# Designing a minibinder against a periplasmic heavy metal sensor

The target was a periplasmic heavy metal sensor from Bacteroidia, possibly a single domain of the full protein. Its binding site was mostly helical, with nonpolar side chains set among many arginines and lysines.

Target sequence: MKTILSTLLLVFTLCISFSAESQNADRFPRLRERIAQAKLREIRLQLKLDQTTFEQFRPIYLKYEQEISGIDFRNLARLMKVNADSLSAEDADQLIVSQLETSKKLIHIREKYYKEFRTVLAPQQIIKLYQTEAELRKKVLQEIKKRMISR

Starting binder sequence: EEDDEEIEEVLSDNDEVQLIVLQWLFLPGPFGDDDDEEEEEASELFVAIVNNKDAAREAFRALIKVLRKEEE

Predicted starting complex, target first:
């Protein structure tokens, strides 16, 4: 009897662990798709993708963007804001561990989707894809700075 | 045609505004393609954004402007 109960508890624990990974917390999916579509338009232009290649690429990029949009940088933001001398050891450990888990999740997504992008794009085109994203980020940061300075 | 209702809903949710804006501040390309000027710029914007809710909302509006849908 005790052995059967211990086995049931072990199975239940494993099931809980598996189901936690599939949770989607995206509250604004239409906005996030609009953001991804804007990035897709710029990628098509910069990489000069023909229609056939672009239609094969689009669904892969949308899934990539959906997974990337699930990365939460608020713990990193808290790490950069907080005075380390004011943290307990337990709070500091949790912030560091949480940030390390975020970094691992990001690397995993990038590795997964590099393989997916390779089904449609050459590696040289994927480098251009990443460069295009970096250029878009620069434009956004410059516009943010412009609005904050022009006050 | 007007799609601004979702944008206004996001703007009323400060946590979501921060989530989206911080991704643009802290998610560089996979090969660390920022230079020192970009790192300093992102750090200055971070300080402004976390200390001022209106600054965070303006950062989100800037994001939408750059990424805007279709030019007519």
């Amino acid at each position: 009897m005790k052995t059967i109960l211990s086995t049931l508890l072990l199975v239940f624990t494993l099931c809980i662990s598996f189901s936690a990974e599939s949770q989607n917390a995206d509250r604004f999916p239409r906005l996030r798709e609009r953001i991804a579509q804007a990035k897709l338009r710029e990628i098509r232009l910069q990489l000069k993708l023909d229609q056939t290649t672009f239609e094969q690429f689009r669904p892969i990029y949308l899934k990539y963007e959906q997974e990337i949009s699930g990365i939460d940088f608020r713990n990193l933001a808290r790490l950069m804001k907080v005075n380390a001398d004011s943290l307990s050891a337990e709070d500091a450990d949790q912030l560091i561990v949480s940030q390390l888990e975020t970094s691992k999740k990001l690397i995993h997504i990038r590795e997964k989707y590099y393989k997916e992008f390779r089904t449609v794009l050459a590696p040289q085109q994927i480098i251009k894809l990443y460069q295009t994203e970096a250029e878009l980020r620069k434009k956004v940061l410059q516009e943010i700075k412009k609005r904050m300075i022009s006050r | 045609e007007e799609d601004d209702e979702e944008i206004e809903e996001v703007l009323s949710d400060n946590d979501e505004v921060q989530l989206i804006v911080l991704q643009w501040l802290f998610l560089p390309g996979p090969f660390g393609d920022d230079d020192d000027e970009e790192e300093e710029e992102a750090s200055e914007l971070f300080v402004a954004i976390v200390n001022n809710k209106d600054a965070a909302r303006e950062a989100f509006r800037a994001l939408i402007k750059v990424l805007r849908k279709e030019e007519e």

The binder was an acidic, 72-residue protein with four helices. Helix 2 and the following loop lay against the target's Phe73 and Arg137, while helices 3 and 4 covered the target helix running through Val140, Leu141 and Ile144. All structures and binding effects described here were computed, and none was measured. Each candidate introduced replacements into the working design, the best binder up to that point, and was compared with it.

(1) The first candidate, F31W with L45E, was predicted to weaken binding. In the binder's loop, Trp31 touched the target's Tyr130 just as phenylalanine had. In helix 3, Glu45 kept the target's Ile144 and Lys145 but lost Leu141, suggesting that a carboxylate suited this partly nonpolar surface less well than leucine. The starting design was kept.

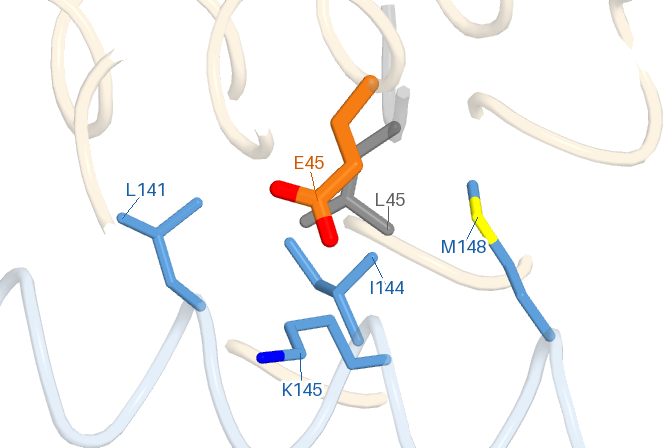
L45E beside the target's Leu141, Ile144, Lys145 and Met148, with the old side chain gray, the new one orange and target residues blue. Only one of the repeated predictions is pictured each time, with dashes for its possible hydrogen bonds; some don't hold up in repeat predictions, and the text doesn't count them.

(2) Together, L25I and F26L in helix 2 were predicted to strengthen binding. Ile25 kept its backbone hydrogen bond to the target's Arg137 but left Leu141. Leu26 retained the target's Phe73, Leu76 and Ala77, though not Met80. The binder's Pro28 newly packed against the target's Phe73 and Leu106, so the smaller residue at 26 may have let the loop settle. Both replacements entered the working design.

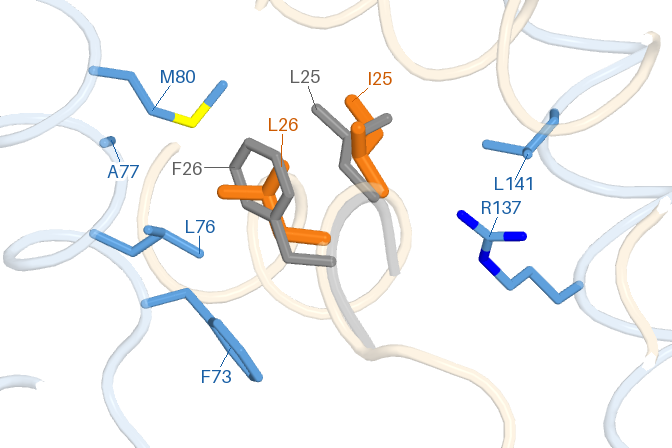
F26L and L25I with the target's Phe73, Leu76, Ala77, Met80, Arg137 and Leu141.

(3) Combining L19N, L45Y and L67F was predicted to weaken binding. The binder's Asn19 traded packing on the target's Asp72 for a hydrogen bond to the Phe73 backbone. Tyr45 kept leucine's partners and added the target's Met148. In helix 4, Phe67 gained the target's Lys39 but lost Leu136 and a backbone hydrogen bond with Arg41. These mixed changes identified no single cause, and none was retained.

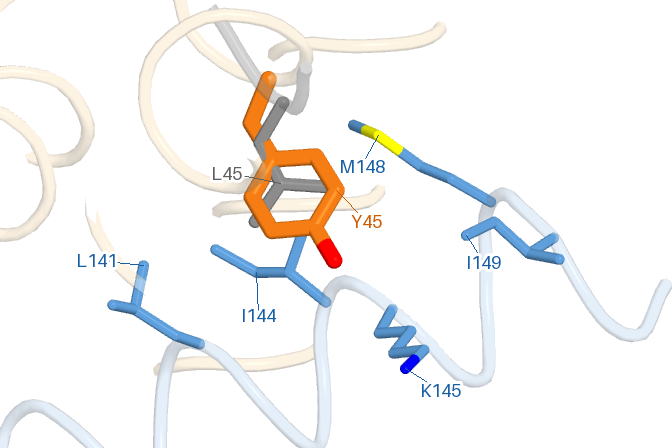
L45Y with the target's Leu141, Ile144, Lys145 and Met148.

(4) Weaker binding was predicted for E6L, L19N and I64A. In helix 1, Leu6 still touched the target's Arg30 and Leu31, but could not reproduce glutamate's salt bridge to Arg34 or its hydrogen bond to the Leu31 backbone. The binder's Asn19 again left the target's Asp72, and Ala64 gave up a marginal contact with Leu31. Losing an acid beside two arginines plausibly contributed to the candidate's rejection.

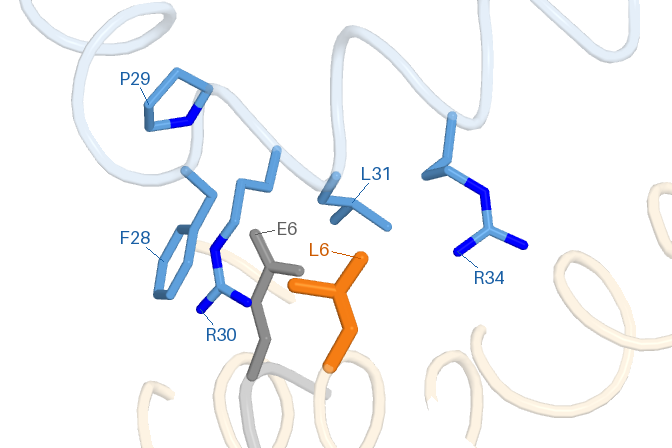
E6L near the target's Arg30, Leu31 and Arg34.

(5) The pair I7L and E44Y was predicted to weaken binding and was discarded. Neither new side chain held a steady target contact, and of the old ones only Glu44 had grazed the target, at Lys145. The binder's Leu19 and Leu22 lost the target's Asp72 and Arg74, respectively, but contacts at the replaced positions did not explain the result.

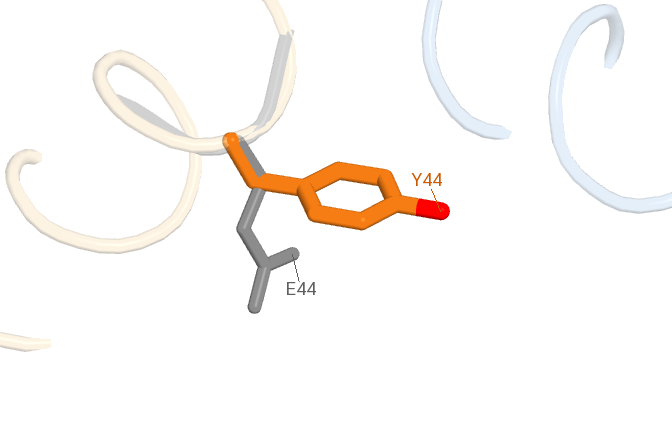
E44Y, with the old binder laid onto the new pose and no target residue close enough to be drawn.

(6) A candidate carrying D4E, W24F and A48E was predicted to weaken binding. In helix 2, Phe24 kept the target's Leu136, Arg137 and Val140, but lost tryptophan's packing on Lys39 and the backbone hydrogen bond to Arg137. Two binder salt bridges to that arginine also disappeared. Binder positions 4 and 48 made little or no contact, leaving the smaller ring as the likeliest cause. The working design was unchanged.

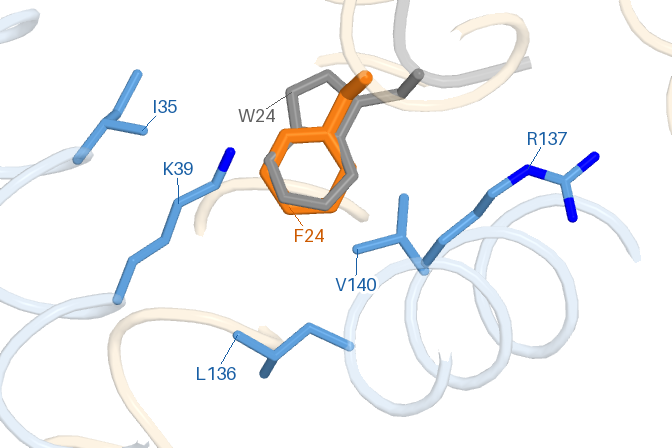
W24F among the target's Ile35, Lys39, Leu136, Arg137 and Val140.

(7) With P28S and F60K, binding was predicted to weaken sharply. The loop's Ser28 preserved a backbone hydrogen bond to the target's Arg110 but lost proline's packing on Phe73 and Leu106. Lys60, in helix 4, abandoned the target's Leu31, as did the binder's Val10. Polar side chains had displaced nonpolar ones at two separate patches, and either may have been costly. Both were dropped.

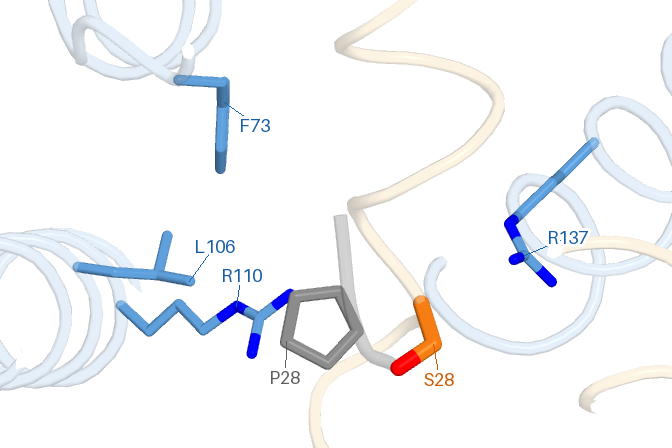
P28S with the target's Phe73, Leu106, Arg110 and Arg137.

(8) The replacements E6L, W24F and N52D were predicted to weaken binding. Leu6 again lacked the salt bridge to the target's Arg34, while Phe24 held only Lys39 and Val140, losing Leu136 and Arg137. The binder's Asp52, in a loop, formed a new salt bridge with the target's Arg151. This peripheral gain apparently did not offset the losses, and the candidate was set aside.

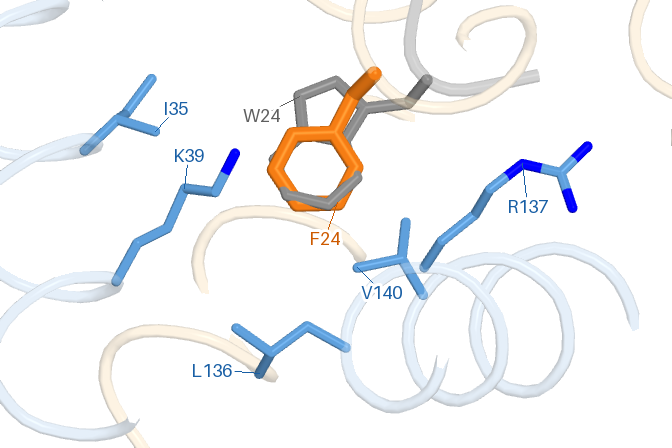
W24F alongside the target's Lys39, Leu136, Arg137 and Val140.

(9) Stronger binding was predicted for E41L, V50S and L67F. In helix 3, Leu41 kept the target's Leu141 and Lys145 and added Gln142, while Ser50 touched Lys81 as valine had. The binder's Phe67 held the target's Ile35 and Ala38, exchanging Leu136 and Arg41 for Lys39 and Val140. Broader nonpolar packing may have helped, although L67F had also appeared in the weaker candidate 3 and could not be credited alone. All three were carried forward.

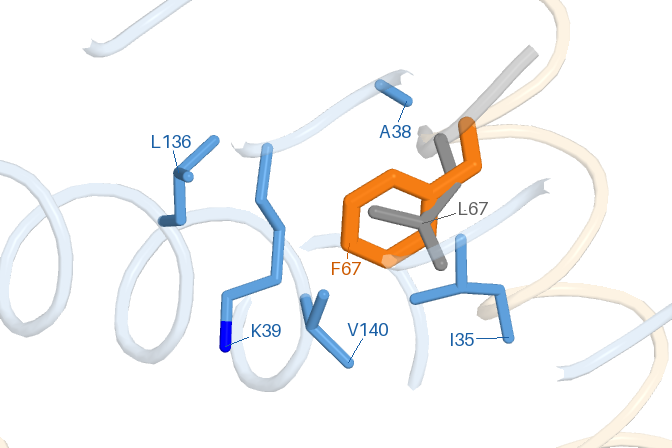
L67F with the target's Ile35, Ala38, Lys39, Leu136 and Val140.

(10) Introducing E2R, A55G and R61T was predicted to weaken binding. Near the binder's N terminus, Arg2 gained packing and a backbone hydrogen bond with the target's Arg30, but brought two positive charges together. In helix 4, Thr61 removed both a similar repulsion and packing at the target's Arg147. Gly55 still grazed the target's Met148, though glycine may have loosened the helix. None was adopted.

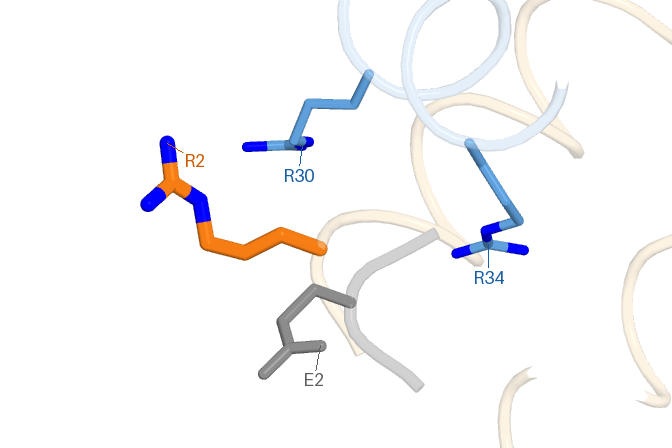
E2R next to the target's Arg30 and Arg34.

(11) For Q23H with I25A, a large weakening of binding was predicted. The binder's Gln23 had hydrogen-bonded to the backbone of the target's Ile68 and Ile71 and packed on Ser69 and Phe73; His23 only touched Ile68. Ala25 kept its backbone bond to the target's Arg137, while the binder's Pro28 lost Phe73 and Leu106. A rigid imidazole probably could not reach the groups served by glutamine's flexible amide. The pair was rejected.

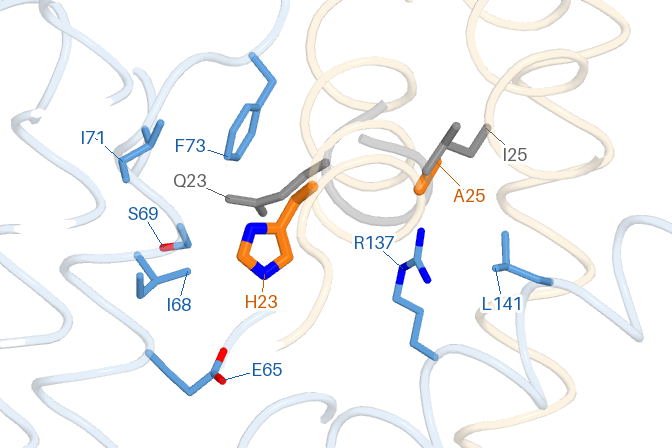
Q23H and I25A with the target's Ile68, Ser69, Ile71, Phe73 and Arg137.

(12) Three replacements, E38D, A42E and E58K, were together predicted to weaken binding. In helix 3, the shorter Asp38 switched its salt bridge from the target's Arg137 to Lys138, and Glu42 took up Arg137. In helix 4, Lys58 lost glutamate's salt bridge with the target's Arg147. Reversing a charge beside this basic surface was a plausible cause, and the working design stayed as it was.

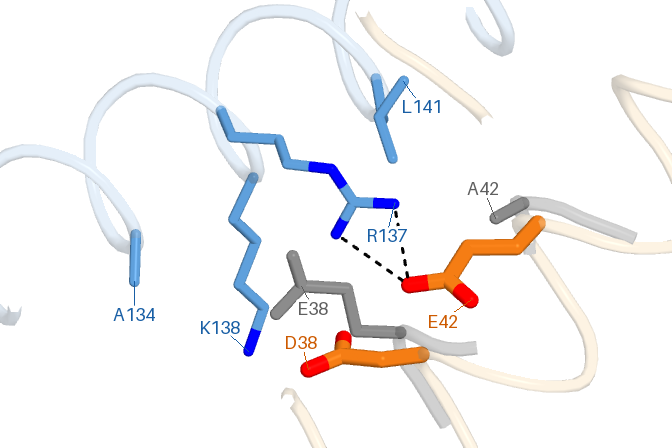
E38D and A42E near the target's Ala134, Arg137, Lys138 and Leu141.

(13) The combination of G29N, A48E and E71L was predicted to strengthen binding. The loop's Asn29 packed on the target's Ala134, where glycine had only brushed Arg110. Glu48 drew back from the target's Met148, and Leu71, ending helix 4, gave up a salt bridge to Arg34. Elsewhere, the binder's Gln23 and Ile64 gained packing on the target's Ile68 and Leu31, respectively. These mixed changes only partly explained the outcome. All three replacements joined the working design.

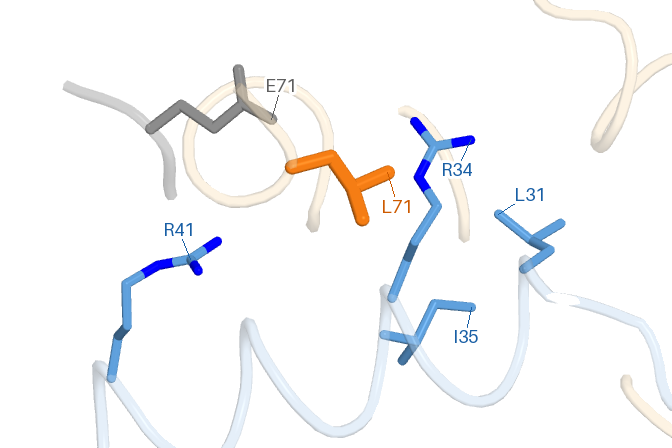
E71L near the target's Leu31, Arg34, Ile35 and Arg41, with the old binder laid onto the new pose.

(14) Binding was predicted to weaken greatly with W24F, E38T and A42G. Phe24 gained the target's Leu136 but lost Lys39 and the backbone hydrogen bond to Arg137, while neutral Thr38 lost the salt bridge to the same arginine. Gly42 made only faint contact and may have destabilized helix 3. Losing two polar links to one target residue could account for the size of the effect. The candidate was discarded.

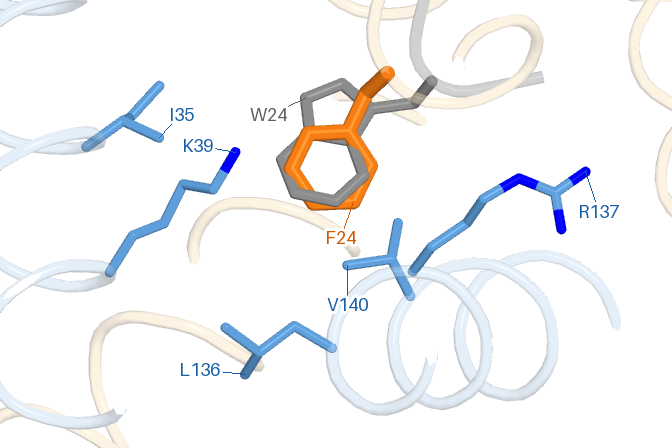
W24F with the target's Ile35, Lys39, Leu136, Arg137 and Val140.

(15) The set Q18L, W24F and E72Q was predicted to weaken binding and was not kept. Binder positions 18 and 72 had no steady target contact before or after. Phe24 retained the backbone hydrogen bond to the target's Arg137 but exchanged packing on that residue for Ile35. Loss of the bond therefore could not explain every W24F result; more likely, the smaller ring never fully reproduced tryptophan's fit.

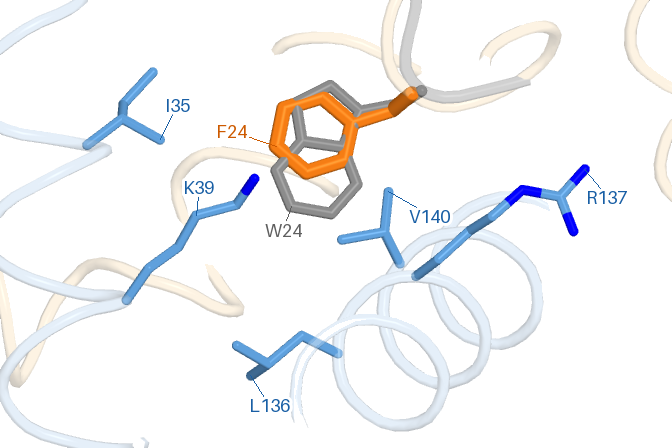
W24F in the vicinity of the target's Ile35, Lys39, Arg137 and Val140.

(16) Making E6Q, L26M and E70R was predicted to weaken binding. Neutral Gln6 lost the salt bridge to the target's Arg34. The binder's Leu26 had by then covered the target's Phe73, Leu76, Ala77 and Met80, whereas flexible Met26 reached only Phe73. In helix 4, Arg70 turned a repulsion with the target's Glu42 into a salt bridge but approached the positive Lys139. The losses appeared to dominate, and nothing was retained.

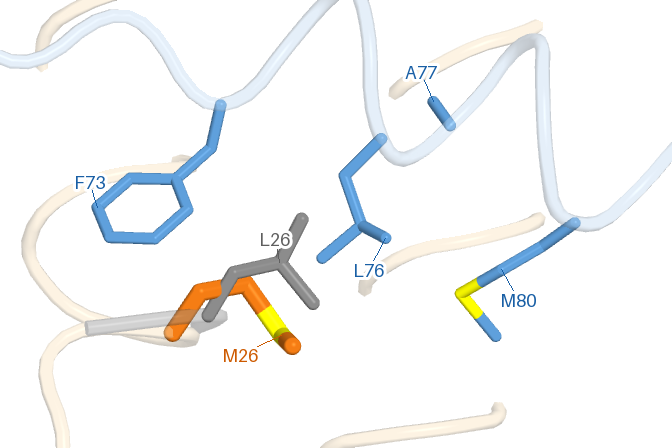
L26M with the target's Phe73, Leu76, Ala77 and Met80.

(17) Pairing L45Y with N52D was predicted to weaken binding. The binder's Tyr45 kept the target's Lys145 and reached Met148 but left Leu141 and Ile144, while Asp52 again formed a salt bridge with Arg151. Because tyrosine had kept all of leucine's contacts in candidate 3, lost packing could not explain both results, though the bulkier, more polar ring may have fitted poorly in each. The pair was not adopted.

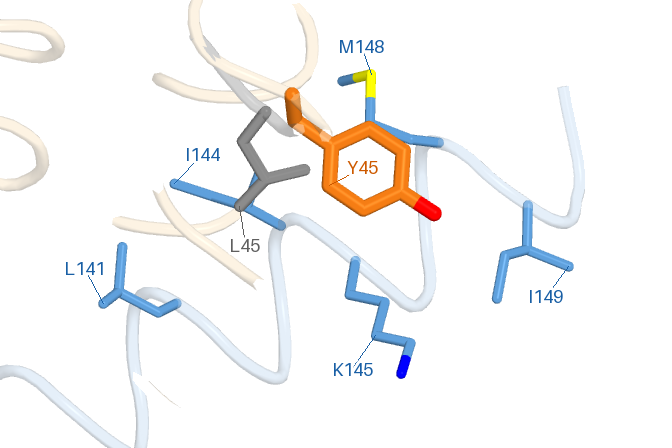
L45Y beside the target's Leu141, Ile144, Lys145 and Met148.

Candidate 13 was the best design overall. It carried L25I, F26L, G29N, E41L, A48E, V50S, L67F and E71L, had a confidently modelled interface, and was predicted to bind far more strongly than the starting design.

Final binder sequence: EEDDEEIEEVLSDNDEVQLIVLQWILLPNPFGDDDDEEEELASELFVEISNNKDAAREAFRALIKVFRKELE

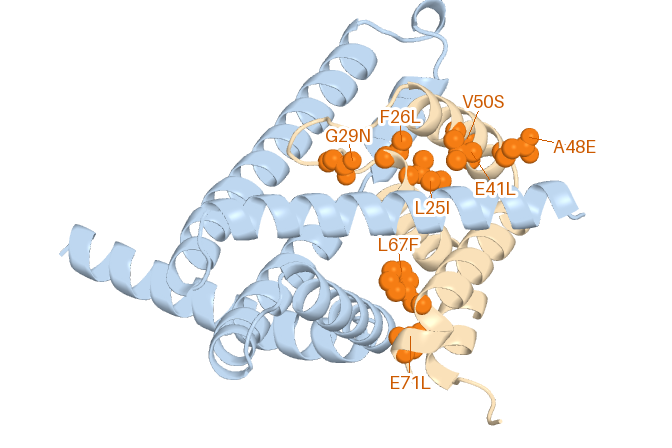
The final complex, with the target pale blue, the binder pale orange and the side chains that differ from the start shown as orange spheres.

No replacement was tested alone, so the preferences of this target remained inferences. The predictions favored a central anchor in binder helix 2 and its loop: a glutamine at 23 bonding to the target's Ile68 and Ile71 backbone, a tryptophan at 24 spanning Lys39, Arg137 and Val140, a leucine at 26 on the Phe73 to Met80 patch, and a proline at 28 against Leu106. Around this anchor they favored nonpolar side chains, with binder Leu41 and Leu45 on the target's Leu141 helix, binder Phe60 on the target's Leu31, and binder Phe67 between the target's Ile35 and Val140. Glutamates at binder positions 6, 38 and 58 complemented the target's Arg34, Arg137 and Arg147, respectively.

The predictions disfavored candidates that shrank the binder's Trp24, replaced its Gln23 or Leu45, put polar residues at 28 and 60, or removed those three glutamates. New salt bridges at the edge of the site did not rescue candidates that also disturbed these positions.